Designing a minibinder against a DUF1364 domain-containing protein

A glutamine sits in the middle of this site on the target, a DUF1364 domain-containing protein, offering a polar amide on a helix face it shares with methionines and a leucine. The binder is a helical miniprotein of 93 residues. All structures and outcomes described here are predicted by a model, and none comes from an experiment.

Target sequence: MIKSVKIRESARNEACSLRVHPQCQDGETVVFCHLQSNYRGMGFKSPDLFGVYGCNWCHSWLDSGKVDMHDQMRALQETQMKLYEKELIQVK

Starting design: MSEELLREMRERARRQMPKVKKKIKEELGEEVKDLTDEELEEIGMLVYTVAYIIYYVVGGYSDDEVDKSGWEEFQPFIRQMIKELREKKKAAS

That glutamine is target Q77. The binder's second helix lays L46, V50, I53 and I54 along the target helix that carries it, from H70 to M81. The first helix reaches target M81, Y84 and E85, while the fourth covers target M69 and its surroundings. Each candidate is made from the best design so far and compared with it, and every change is to a binder residue.

1. S2→H/T49→S/V50→L ranks far below the starting design. Beforehand, binder S2 hydrogen-bonds to target E85, T49 grazes target Q77, and V50 rests against target L76 and Q77. The candidate has no reliable pose. Leucine may be too long for the valine's place, but there are no new contacts to confirm it.

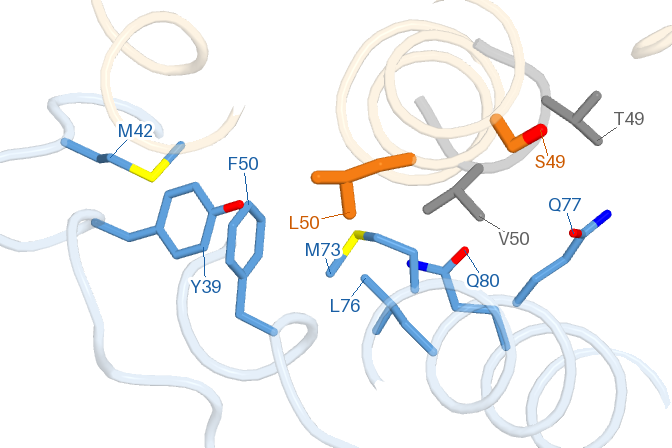
V50→L and T49→S near target M73, L76, Q77 and Q80, with old side chains gray, new ones orange and target residues blue. Throughout, dashed lines are the polar contacts of just the one model drawn; a bond that most other predictions lack is treated as absent in the text.

2. With E38→A/Y56→K/E72→K, computed binding goes up. Binder K56 keeps the tyrosine's contact with target V91 and adds a hydrogen bond to the backbone of target K92, plausibly because lysine carries a donor on a long, flexible stem. Binder positions 38 and 72 make no lasting contact before or after. Elsewhere, binder T49 gains a hydrogen bond to target Q77, M9 meets target M81, and I54 meets target F50. No change can be credited alone, and all three carry forward in the best design so far.

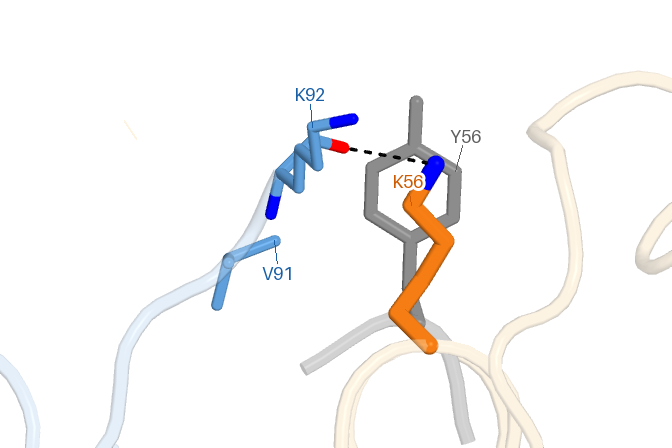
Y56→K beside target V91 and K92.

3. L46→G/F77→W/K88→Y underperforms badly in silico. Glycine removes the side chain that lay across target H70, M73, R74 and Q77. Tryptophan enlarges a ring already seated against target F50, M69 and M73, and tyrosine lacks the charge for a salt bridge to target D68. Any of these could explain why the candidate cannot be placed with confidence.

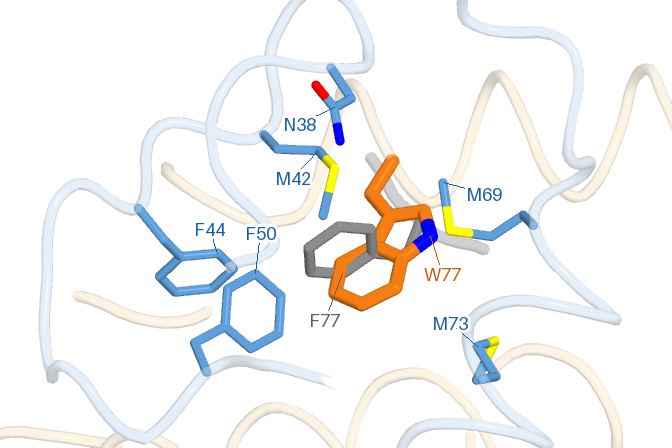
F77→W among target M42, F50, M69 and M73.

4. The candidate L5→W/I53→N/K88→R ranks much worse. Binder L5 touched target M81, Y84 and V91, whereas tryptophan reaches only V91. Binder N53 hydrogen-bonds to target Q80 but gives up the isoleucine's contact with target M81. Since arginine preserves the salt bridge to target D68, lost nonpolar packing around target M81 is the likelier cause.

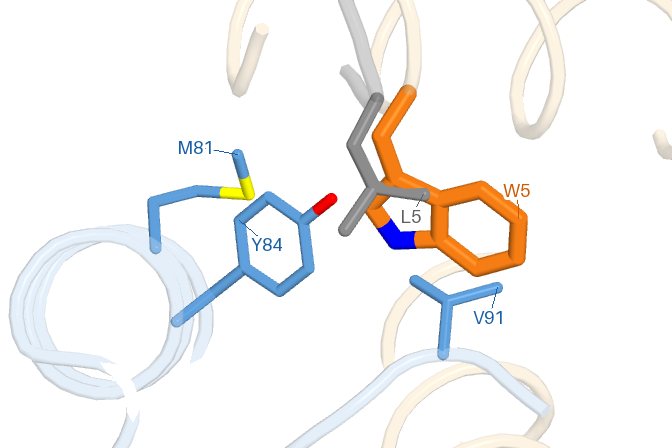
L5→W next to target M81, Y84 and V91.

5. Computed binding goes down sharply with L6→A/I53→V/E73→M. Valine, one carbon smaller than isoleucine, still meets target Q80 but no longer M81, and alanine thins an already faint contact. Binder M73 keeps target M42 and adds F44, while binder S2 loses its hydrogen bond to target E85. The added packing apparently fails to offset the losses.

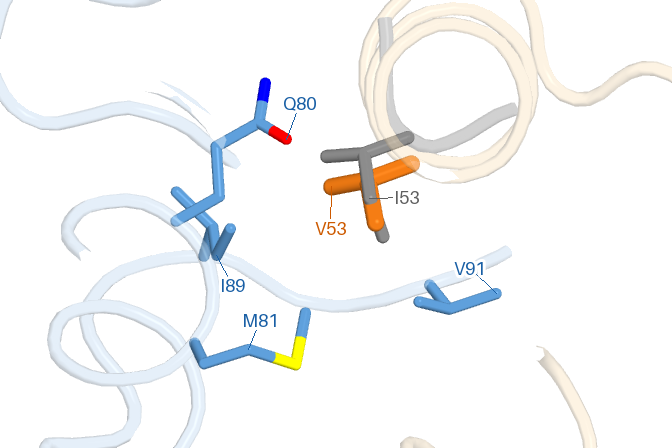
I53→V with target Q80, M81, I89 and V91.

6. L5→I/V50→T/G59→E ranks far lower. Binder I5 keeps the leucine's partners, and E59 settles against target F44. Threonine, shaped like valine but polar, hydrogen-bonds to target Q77 and leaves target L76. Meanwhile binder T49 loses its own bond to that glutamine, and L46 stops touching it. A new hydrogen bond may gain nothing when it comes at the price of an existing one and of nonpolar contact.

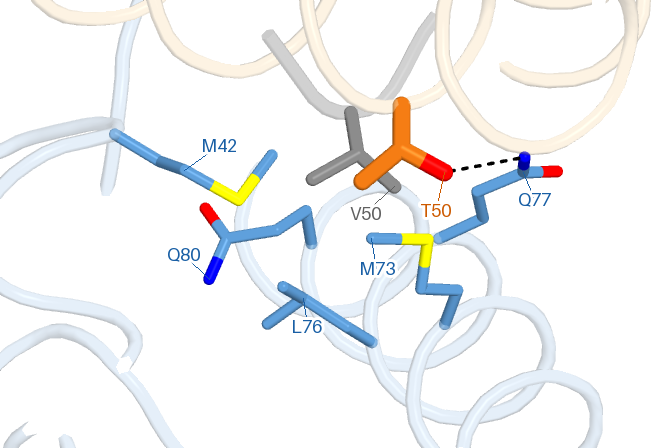
V50→T near target M73, L76, Q77 and Q80.

7. L46→R/Y55→S/E84→W underperforms by a wide margin in silico. No dependable pose emerges, so only the old contacts offer clues. Arginine brings a positive charge to where binder L46 lay against target R74, and serine removes the ring that met target F44. Tryptophan cannot accept hydrogen bonds from the backbone of target M69 and H70 as a glutamate can.

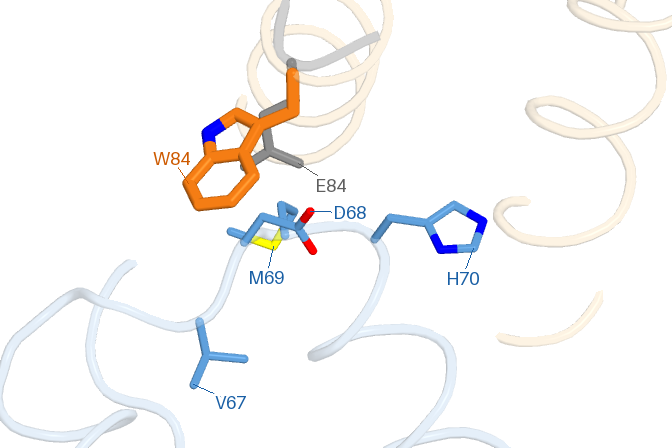
E84→W laid onto the earlier design's pose, beside target D68, M69 and H70.

8. For I53→H/E73→D/E84→Y, computed binding goes down. The binder adopts a different pose: its position 53 moves from target Q80 and M81 to S46 and F50, and its position 73 from target M42 to M73 and Q77. Binder Y84 lands on target M81, Y84 and E85, away from the backbone the glutamate held. These contacts describe a rearranged complex and say little about each residue's fit in the original site.

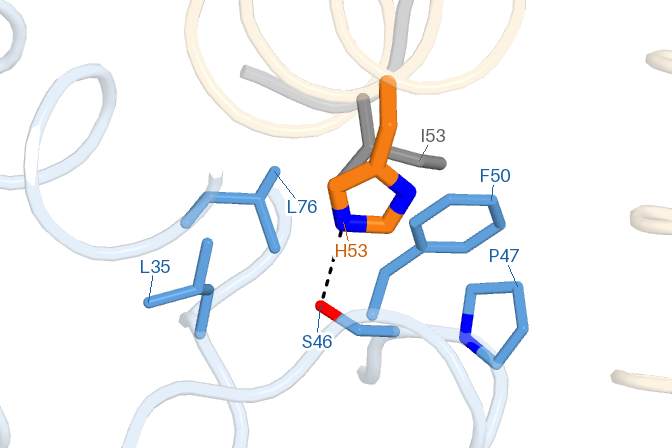
I53→H near target S46 and F50, with the old binder laid onto the new pose.

9. L46→F/Y55→H/E84→D ranks much lower. Of the leucine's target partners, H70, M73, R74 and Q77, phenylalanine keeps only H70, and binder H55 loses touch with target F44. Aspartate stays close to the like charge of target D68 and bonds to the backbone of M69, but no longer to that of H70. The rigid ring seems a poor fit, and the shorter acid seems to lack reach.

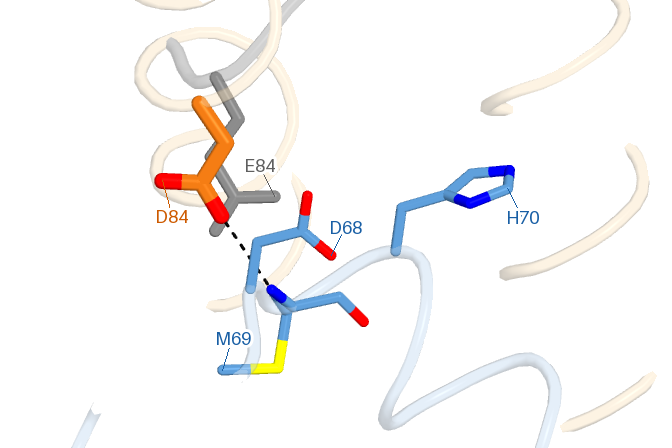
E84→D alongside target D68, M69 and H70.

10. With E42→A/T49→V/P76→L, computed binding drops steeply. Binder E42 hydrogen-bonded to target H70 and T49 to target Q77, bonds that alanine and valine side chains cannot make. Binder P76 had no stable contact, though replacing a proline could alter the fourth helix. The pose is too uncertain to separate these possibilities.

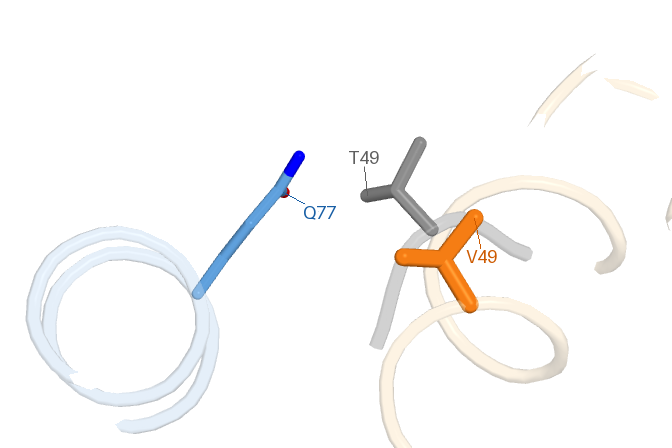
T49→V beside target Q77.

11. The candidate M9→L/E73→W/E84→Y ranks far worse. The pose shifts, with binder L9 barely reaching target F50 where methionine met target M81, and position 73 leaving target M42 for H70 and M73. Binder Y84 again lies on target M81, Y84 and E85. The shared change with candidate 8 suggests that the glutamate helps set the binder's orientation.

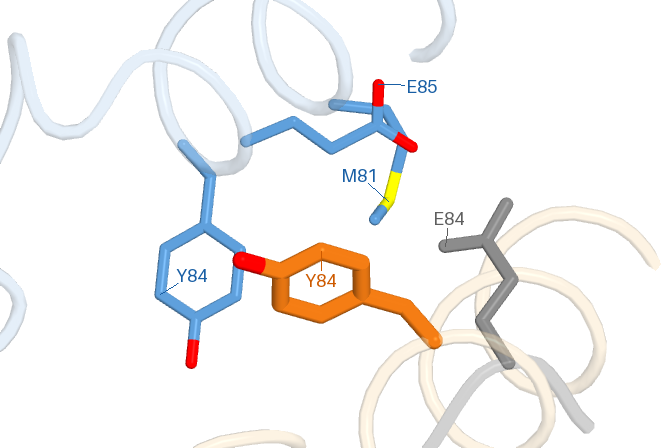
E84→Y by target M81, Y84 and E85, with the old binder laid onto the new pose.

12. L6→F/F74→Y/E84→I heavily underperforms in silico. In another altered pose, binder position 6 trades light contact with target Q77 and M81 for L49, and position 74 trades target M42 for M73. Binder I84 finds the same patch that tyrosine did. Such different replacements ending up together point to the loss of the glutamate's hydrogen bonds as a common cause.

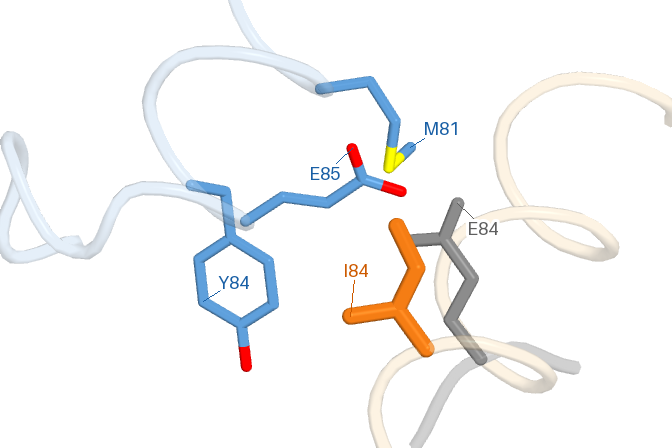
E84→I by target M81, Y84 and E85, with the old binder overlaid on the new pose.

13. S2→V/L5→I/G59→A leaves computed binding about level. Binder V2 still touches target M81 and E85 without the serine's hydrogen bond, I5 keeps target Y84 and V91 but not M81, and A59 firms up a faint contact with target F44. These positions appear to tolerate modest changes, although small gains and losses could be cancelling. The candidate is not kept.

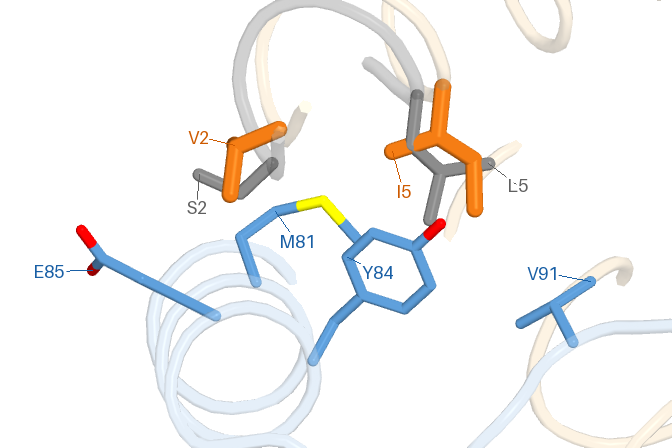
S2→V and L5→I with target M81, Y84, E85 and V91.

14. L5→E/L6→R/V50→P ranks far lower. Binder E5 retains only target Y84, R6 merely brushes target M81, and S2 loses both target M81 and its bond to E85. Proline keeps the valine's contacts with target L76 and Q77, but lacks the backbone hydrogen a helix needs. Charges beside a nonpolar patch and a strained second helix may both contribute.

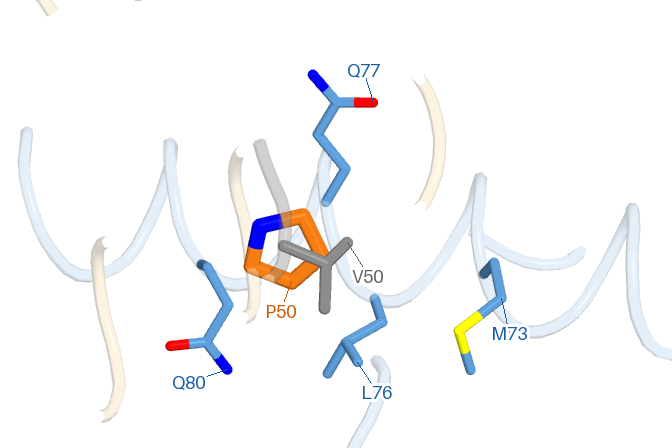
V50→P against target M73, L76, Q77 and Q80.

15. Computed binding falls a long way with L46→F/I53→T/V57→A. Binder F46 again reaches only target H70, and T53 keeps target Q80 while losing M81. Where binder V57 sat against target L49 and I89, alanine only skims Q90 and V91. Binder K56 also loses its bond to target K92. The second helix appears to loosen along much of its length.

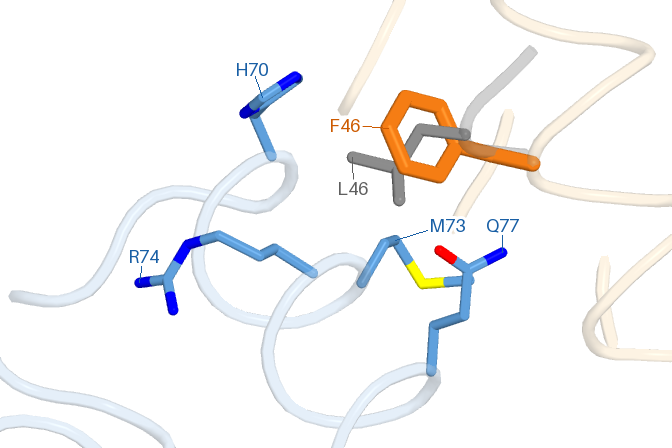
L46→F near target H70, M73, R74 and Q77.

16. M1→S/G59→F/F77→Q outperforms the best design so far in silico. Binder F59 rests on target M42, where glycine only grazed F44, and aromatic rings generally pair well with methionine. Binder Q77 keeps target M69 and M73 and exchanges F50 for Y39, a partner that may suit its polar amide. Binder position 1 stays in faint contact with target Y84. The gain cannot be assigned to one change, and it comes although binder S2 loses its bond to target E85, L5 leaves target M81, and Y55 leaves target F44. All three changes carry forward.

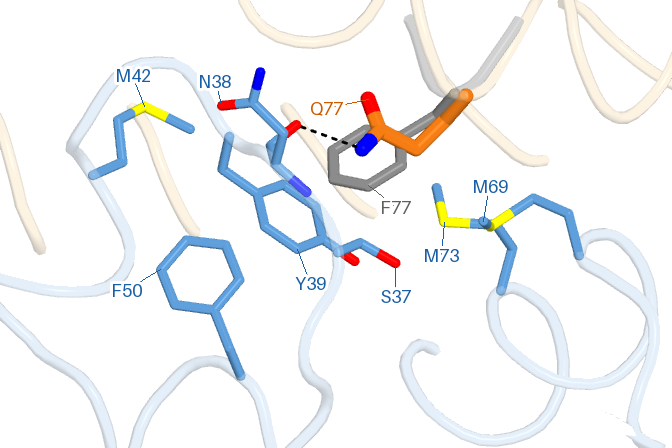
F77→Q among target Y39, F50, M69 and M73.

17. S1→I/I54→V/E84→N ranks much worse than the best design so far. Binder S1 hardly touched target Y84, but valine shortens the side chain that met target F50, and asparagine replaces the acid bonded to the backbone of target M69 and H70. Removing the like charge beside target D68 does not appear to compensate, though without a trustworthy pose the cause stays open.

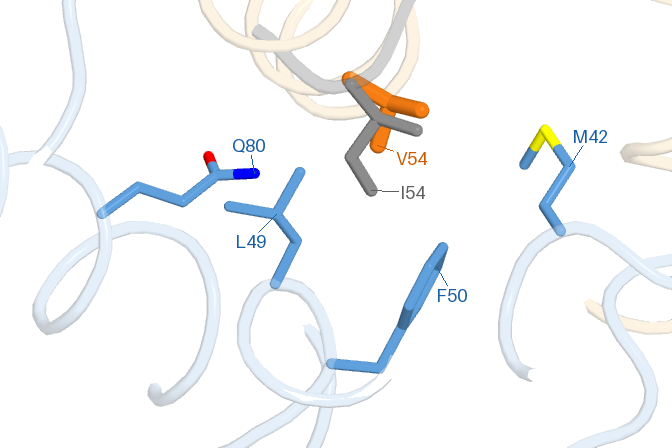
I54→V laid onto the earlier design's pose, near target M42, L49, F50 and Q80.

18. With I53→D/Q77→F/K88→I, computed binding goes down greatly. The candidate has no convincing pose. Aspartate puts a charge where binder I53 met target Q80, M81 and V91, and I88 cannot form the salt bridge to target D68. Earlier designs held their pose with phenylalanine at binder position 77, so the other two changes are the likelier culprits.

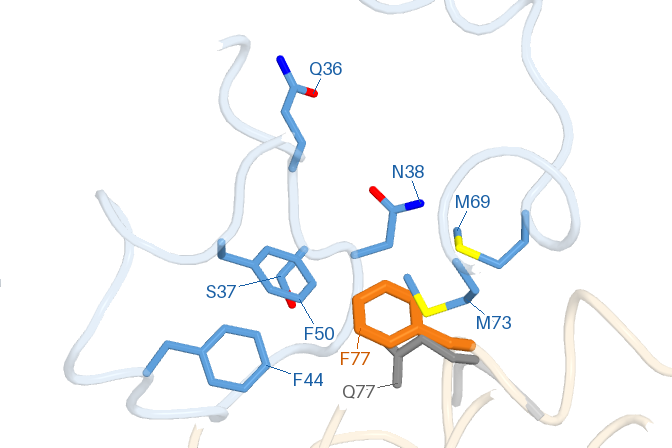
Q77→F with target F44, F50, M69 and M73.

The best design overall is candidate 16, which ranks better than the start and differs from it by M1→S/E38→A/Y56→K/G59→F/E72→K/F77→Q. Its interface is predicted with confidence.

Final design: SSEELLREMRERARRQMPKVKKKIKEELGEEVKDLTDAELEEIGMLVYTVAYIIYKVVFGYSDDEVDKSGWKEFQPQIRQMIKELREKKKAAS

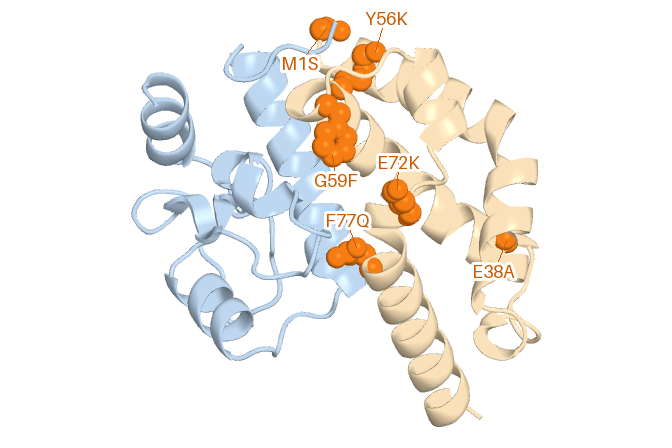
The whole final complex, with the target pale blue, the binder pale orange and side chains that differ from the start as orange spheres.

Because the changes come in groups, what this target wants at each position is an inference. The predictions favor a core of closely sized aliphatic side chains on the binder's second helix: leucine at 46 across target H70, M73, R74 and Q77, valine at 50 against target L76, and isoleucines at 53 and 54 against target M81 and F50. Around that core, they favor a threonine at 49 to hydrogen-bond with target Q77, a lysine at 56 to reach the backbone of target K92, and a valine at 57 against target L49.

On the fourth helix, the predictions favor glutamate at 84, which holds the backbone of target M69 and H70 despite the nearby D68, and lysine at 88 to pair with that aspartate. Phenylalanine at binder 59 and glutamine at binder 77 are favored together, facing target M42 and Y39, while binder positions 2 and 5 seem to allow modest substitutions. The changes to avoid are those that recur in low-ranking candidates: shrinking, enlarging or adding polarity to the aliphatic core, removing the positive charge at binder 88, and replacing binder E84, even with a close relative.